# Tuning a minibinder against a Niabella lipocalin-like protein

The starting design is a helical, 76-residue minibinder that lies across strands of a lipocalin-like domain-containing protein from Niabella.

Target sequence: MSIVKHRFSLPQGMIPFLFLCITAGCSKDFFKPYSERIIGRWELYDTNKIGLGSSRIVYSEGSFQFSSDGSFFYTRRSGAQYAGTWRLKKYTVTVTNSEGQQSSEQKHSLLLSATNIEDQQVLAENFDDLNFTGTDRFKAEVSNNFNTVTYKFKRN

Starting design: SEEERAIAFAYTLYAYVAPVNEEAFKKLKEALKNGNLAEKIAEAIAIVKEYGYDDDEDLKPYMEFLEKYLEKLKKQ

This is the structural model for those sequences.
């Protein structure tokens, strides 16, 4: 048993080898369609409501797994398991600025359907506005005339 | 796995029917509680066809996969 170890005294941020690997990986995700970027496992880490009235908050925590075949799996921290499907749709809205000028904006909606495998409780939700806020983060919103509920996800 | 996909798709049929047809929903609920996976899928397909939902454009991809998957299970 003969192991020779060298101690490295490394300055923080001076790792060119690691820098090359990070740069090559990050640029690919930026140009992918949302339906490819969402594939994988995500944790819901924040849910926030802004506005008046009551809102039904269907999801408050847990693990969200989106598969490329359209299947969707959700696990609560309690261990409760749900199975269903997901679908992303692009749609166009007209946006009017404060000067009355109109423009077109594309948005993405996420339709989730999930059923608890044990008690068959159905959780269905249509997030009308989904945006990636980083390579490993997205937010999804449900809005009505009175309030908006924002859900924030980070990749596991 | 195809098994996990089959489970997810079967429960999507169940979730689709829940708000639109109480009679079909109750039958699907019982069908998915009992039996092995192949039996659950076979009964779910039969119920969806009985109530005419097999022609629904939104359900067609799920029905097509489940029917093919069931045929694979029968051949094993």
């Amino acid at each position: 048993m003969s192991i020779v170890k060298h101690r490295f005294s490394l300055p923080q941020g001076m790792i060119p080898f690691l820098f090359l690997c990070i740069t090559a990986g990050c640029s690919k995700d930026f140009f992918k369609p949302y339906s490819e970027r969402i594939i994988g496992r995500w944790e819901l880490y924040d849910t926030n409501k802004i506005g008046l009235g009551s809102s039904r908050i269907v999801y408050s925590e847990g693990s969200f797994q989106f598969s490329s075949d359209g299947s969707f799996f959700y696990t609560r921290r309690s261990g409760a398991q749900y199975a269903g499907t997901w679908r992303l749709k692009k749609y166009t809205v007209t946006v009017t600025n404060s000067e009355g000028q109109q423009s077109s904006e594309q948005k993405h909606s996420l339709l989730l359907s999930a059923t608890n495998i044990e008690d068959q409780q159905v959780l269905a939700e249509n997030f009308d506005d989904l945006n990636f806020t980083g390579t490993d983060r997205f937010k999804a919103e449900v809005s009505n005339n009175f309030n908006t509920v924002t859900y924030k996800f980070k990749r596991n | 796995s195809e098994e996990e996909r089959a489970i997810a798709f079967a429960y999507t049929l169940y979730a689709y029917v829940a708000p639109v047809n109480e009679e079909a929903f109750k039958k699907l609920k019982e069908a998915l509680k009992n039996g092995n996976l192949a039996e659950k899928i076979a009964e779910a397909i039969a119920i969806v066809k009985e109530y005419g939902y097999d022609d629904d454009e939104d359900l067609k991809p799920y029905m097509e996969f489940l029917e093919k998957y069931l045929e694979k299970l029968k051949k094993q």

Binder helix 1 makes most of the contact. Its R5 meets the target's loop residue D69, A8 lies against S71, F73 and G84, and F9 and T12 rest on T85. Further along, Y11, Y14 and A15 cover a patch formed by the target's T115, Q120 and V122. From binder helix 2, K29 reaches target Q120, and from helix 4, Y62 reaches target T85.

All structures and binding effects here are computed rather than measured. Each mutant changes one binder residue in the incumbent, the best design so far, and is compared with it.

## 1. F25K

In the F25K mutant, predicted recognition of the target is far better. Neither side chain at this helix 2 position touches the target steadily, so the effect is presumably indirect. Binder Y11 gains contact with target A83 and hydrogen bonds to T115 and I117, while Y14 and K29 lose their hydrogen bonds to target Q120. This mutant becomes the incumbent.

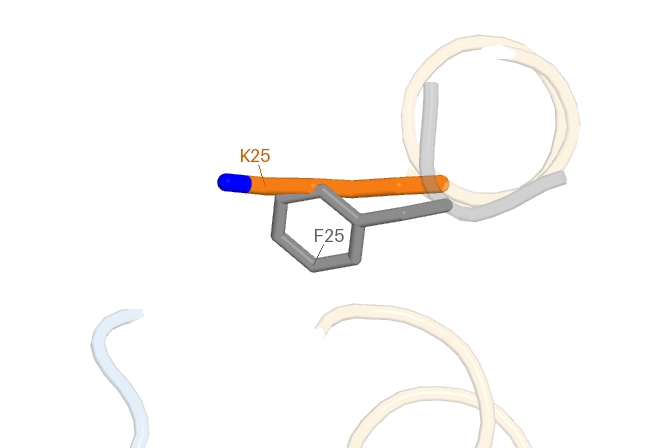
Close-up of F25K, with the old side chain gray, the new one orange, and no target residue (blue in the close-ups) near enough to draw. Each close-up shows one of several predicted models, with close polar atoms joined by dashes; the text counts only contacts that most of the models share.

## 2. T12I

The predicted change in binding for T12I is a large decrease. Threonine, on helix 1, nestles against target T85 and hydrogen-bonds to it. With isoleucine, which is bulkier and lacks the hydroxyl, the binder cannot be placed reliably. The site probably suits a small polar residue.

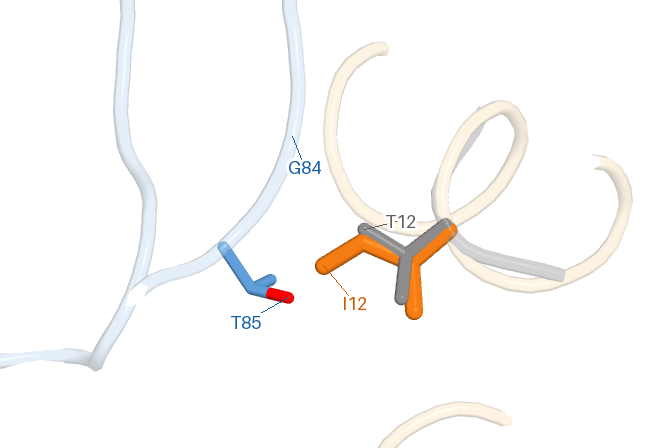
T12I overlaid on the earlier pose, beside target G84 and T85.

## 3. Y62Q

All told, the Y62Q mutant is predicted to bind much more weakly. Tyrosine leans from helix 4 onto target T85, and glutamine leaves the binding mode uncertain. A flexible amide is likely a poor substitute for the broad ring.

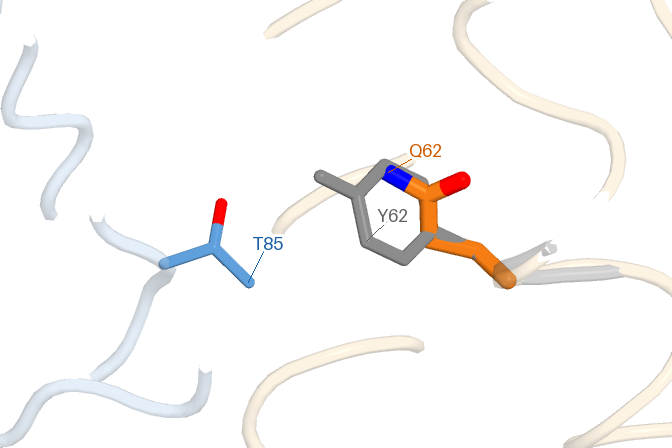
Y62Q overlaid on the earlier pose, beside target T85.

## 4. E4N

With E4N, the modelled binder holds the target about as firmly. Glutamate and asparagine both touch target F73 from early in helix 1, so that contact survives a shorter, neutral side chain. The incumbent stays.

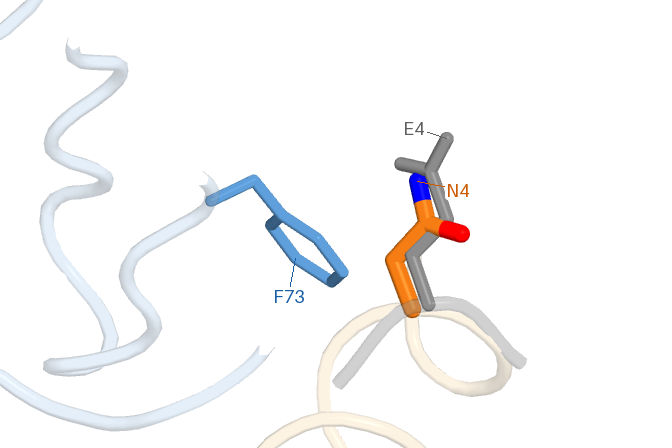
E4N next to target F73.

## 5. R5N

Carrying R5N, the design is expected to be a far weaker binder than the incumbent. Arginine lies against target D69 and forms a salt bridge with it. Asparagine has neither the charge nor the reach, which may be why no dependable pose emerges.

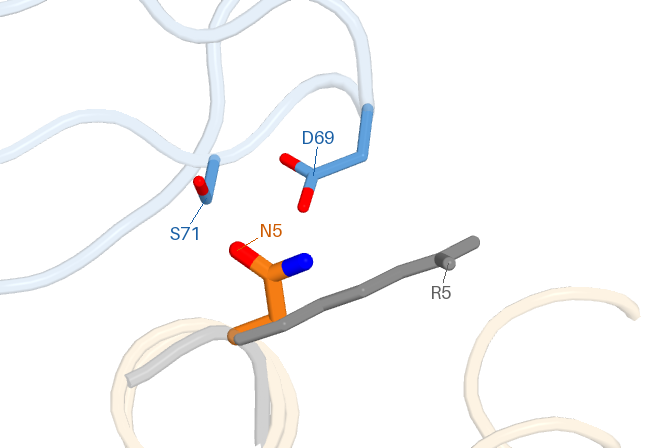
R5N overlaid on the earlier pose, with target D69 and S71.

## 6. R5L

In the R5L mutant, predicted recognition is far poorer, again without a settled pose. Leucine offers hydrocarbon surface but cannot pair with the carboxylate of target D69. Both replacements point to a need for arginine's long, positive side chain.

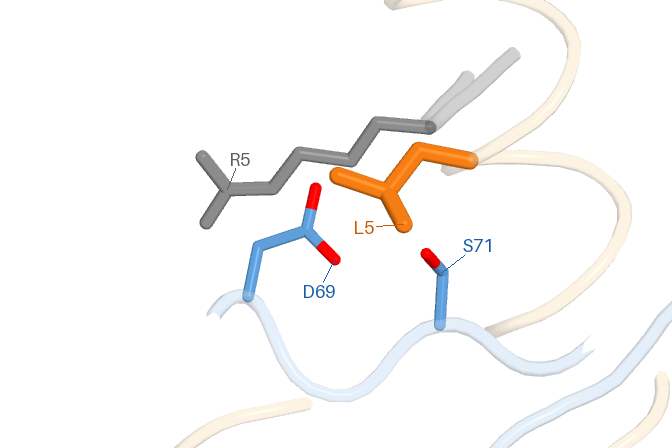
R5L near target D69 and S71.

## 7. Y11W

For Y11W, computed binding drops sharply. Binder Y11 lies against target A83, T115 and I117. Its backbone hydrogen-bonds to T115, and its side chain to the backbone of I117. Tryptophan leaves the placement in doubt, perhaps because its larger ring cannot reproduce tyrosine's fit and hydroxyl bond.

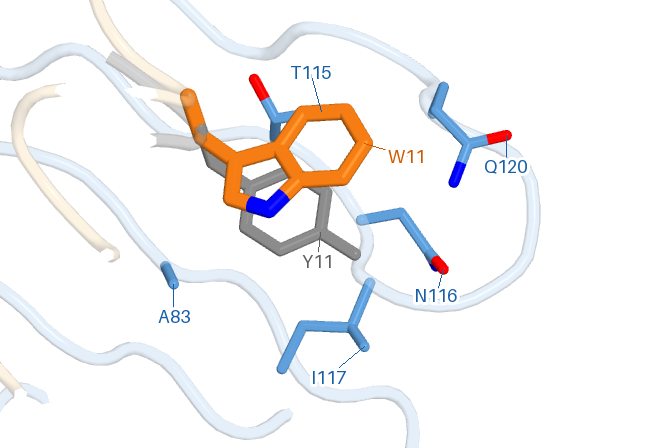
Y11W among target A83, T115, I117 and Q120.

## 8. Y11Q

Overall, Y11Q is predicted to bind much more weakly. Glutamine still touches target A83 and T115 but gives up the I117 contact and the hydrogen bonds. Binder A15 also leaves target V122, while L32 meets Q120. The site appears to want tyrosine's combination of ring and hydroxyl.

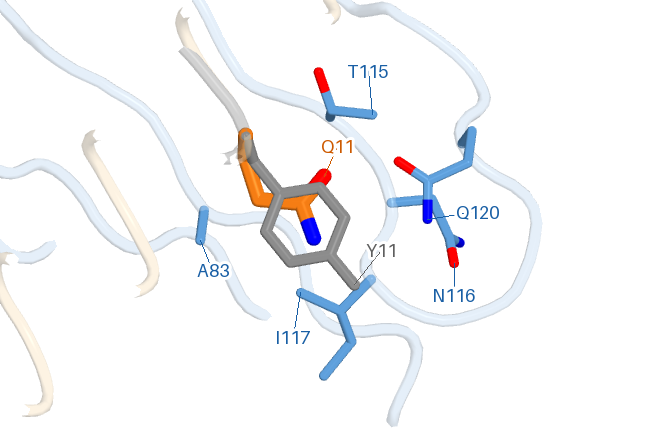
Y11Q among target A83, T115, I117 and Q120.

## 9. T12L

With T12L, the predicted hold on the target is far looser. Threonine's snug, hydrogen-bonded contact with target T85 gives way to an uncertain pose. Like isoleucine, leucine is nonpolar and probably too large so close to the strand.

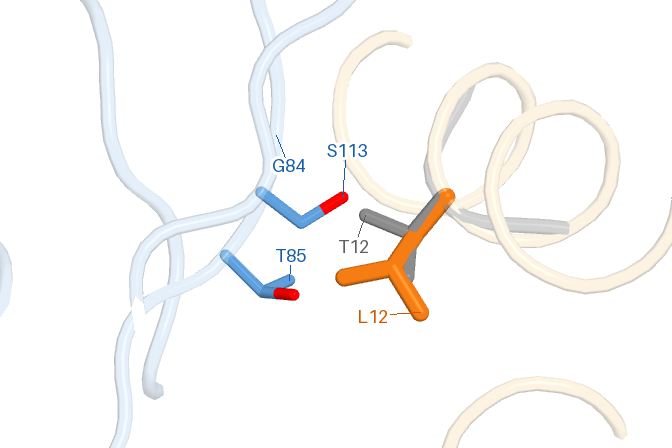
T12L overlaid on the earlier pose, with target G84, T85 and S113.

## 10. A15Q

Carrying A15Q, the design is expected to bind far more weakly than the incumbent. Alanine's methyl group rests against target V122, whereas the glutamine mutant has no reliable placement. A long polar side chain may crowd helix 1 away from the strands.

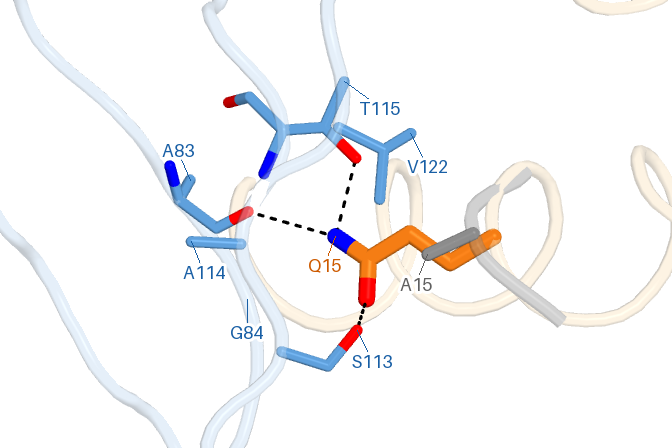
A15Q facing target S113, A114, T115 and V122.

## 11. F9Y

In the F9Y mutant, predicted recognition is better. The ring stays against target T85, and the added hydroxyl hydrogen-bonds to the backbone of D69. The gain plausibly comes from adding a polar link while preserving the packing. F9Y joins F25K in the incumbent.

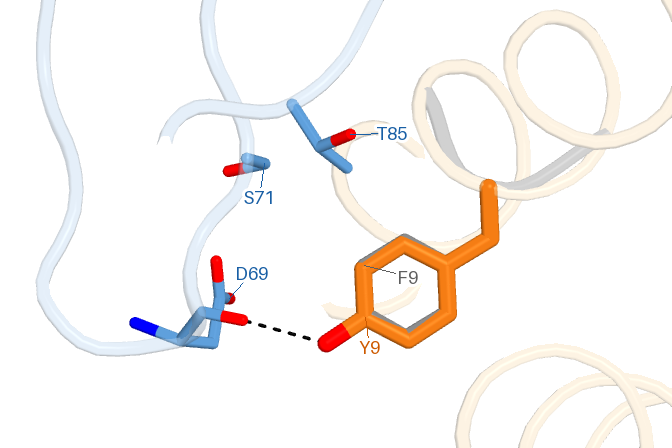
F9Y with target D69, S71 and T85.

## 12. T12Q

The computed effect of T12Q is a large decrease in binding. Glutamine keeps the contact and hydrogen bond with target T85 and adds a bond to S113, so the contacts do not explain the loss. All three replacements are larger than threonine, suggesting that size matters even when hydrogen bonding survives.

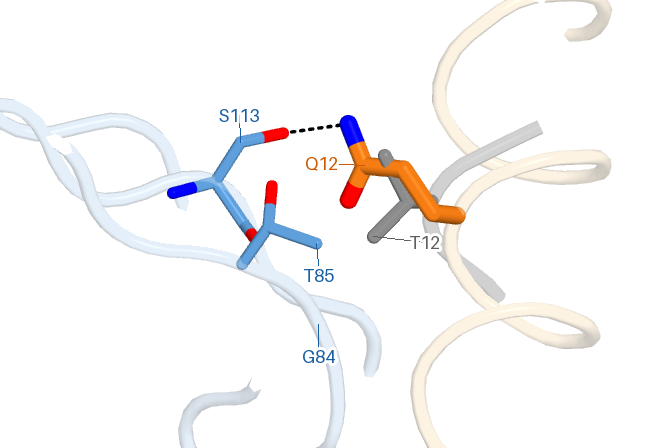
T12Q with target G84, T85 and S113.

## 13. Y62A

On balance, Y62A is predicted to bind much more weakly. Alanine removes the ring that covers target T85, and the pose becomes uncertain. As with glutamine, helix 4 seems to lose a support that tyrosine provides.

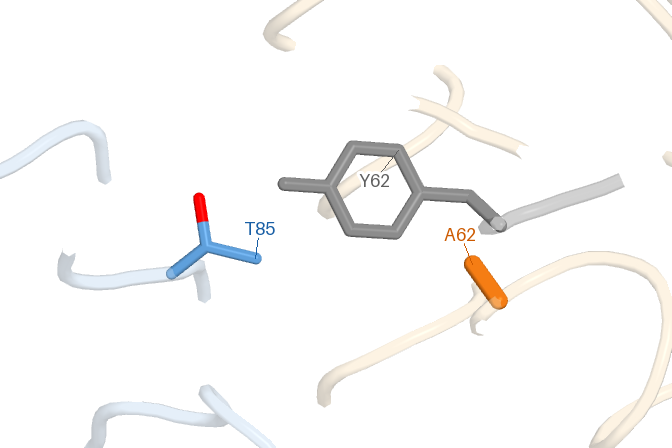
Y62A near target T85.

## 14. Y9R

With Y9R, the modelled binder holds the target far less firmly. Tyrosine links target T85 to the D69 backbone, while arginine yields no trustworthy pose despite the nearby acidic residue. Phenylalanine and tyrosine both support binding in the predictions, so the aromatic ring probably matters.

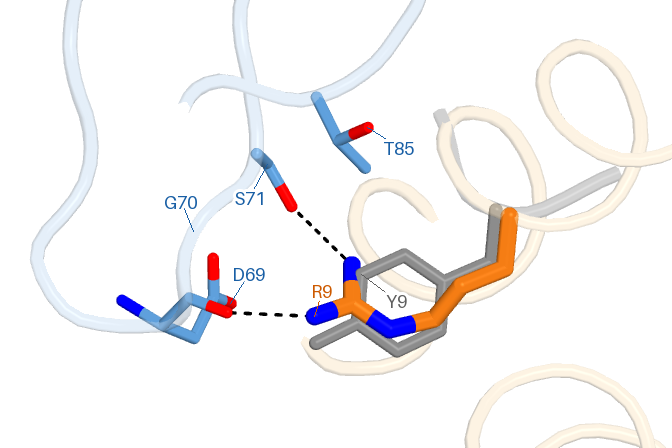
Y9R with target D69, G70, S71 and T85.

## 15. E4N

Carrying E4N, the design is expected to be a stronger binder than the incumbent. Position 4 still touches target F73. Elsewhere, binder T12 gains a hydrogen bond to the T85 backbone, and A15 moves from target V122 to S113 and A114, suggesting a small shift of helix 1. The same change made little difference before F9Y, so its benefit may depend on that background. E4N is carried forward.

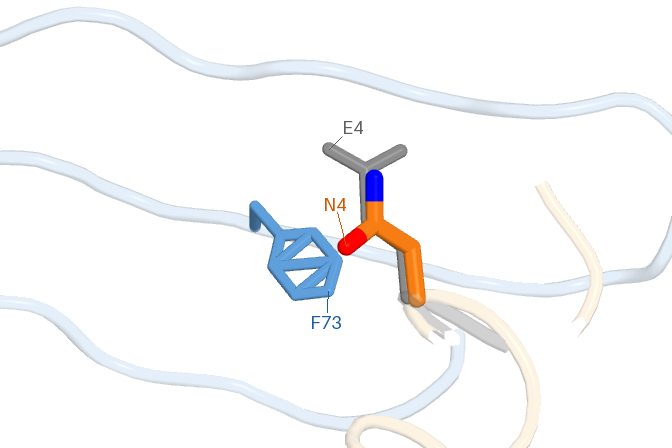
E4N next to target F73.

## 16. K29P

In the K29P mutant, predicted recognition is far poorer. In the incumbent, K29 touches target Q120 and again hydrogen-bonds to it through its own backbone. Proline keeps the contact but loses the bond. It has no backbone NH to donate and may also distort helix 2.

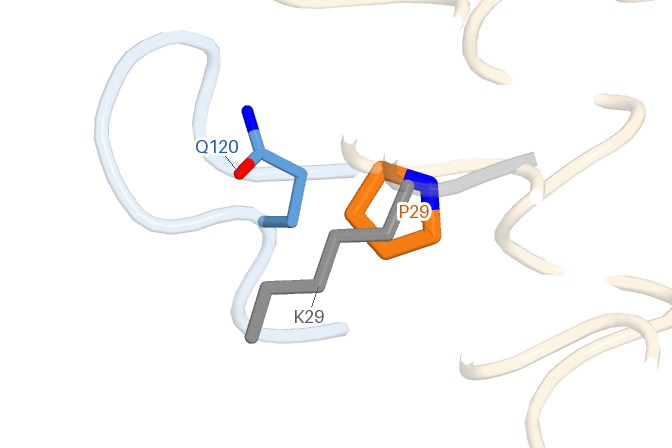
K29P beside target Q120.

## The best design

The best design combines E4N, F9Y and F25K. It is predicted to bind far better than the start, with a confidently modelled interface.

Final sequence: SEENRAIAYAYTLYAYVAPVNEEAKKKLKEALKNGNLAEKIAEAIAIVKEYGYDDDEDLKPYMEFLEKYLEKLKKQ

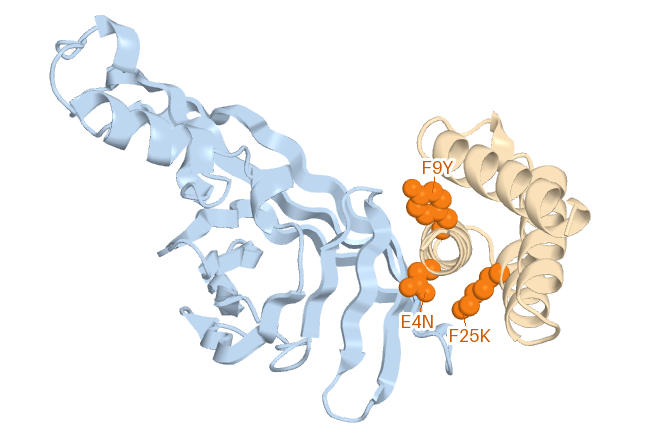
The final complex, with the target pale blue, the binder pale orange and the changed side chains as orange spheres.

## What this target wants

The predictions favor a helix lying close against the target's strands, with small residues on its contact face: threonine at binder position 12, hydrogen-bonded to target T85, and alanine at 15. Tyrosines suit position 9, which links target T85 and D69, position 11, over A83, T115 and I117, and position 62, also against T85. Arginine at 5 supplies the salt bridge to target D69.

Asparagine at 4 is favored once Y9 is present, and lysine at 25 is favored over phenylalanine despite making no steady contact. Binder A8, Y14 and the contacts of Y16 and D58 with target R87 also belong to the final interface, but are untested.

The predictions argue against larger side chains at binder positions 12 and 15, neutral ones at 5, losing the ring at 9 or 62, replacing the tyrosine at 11, and proline at 29.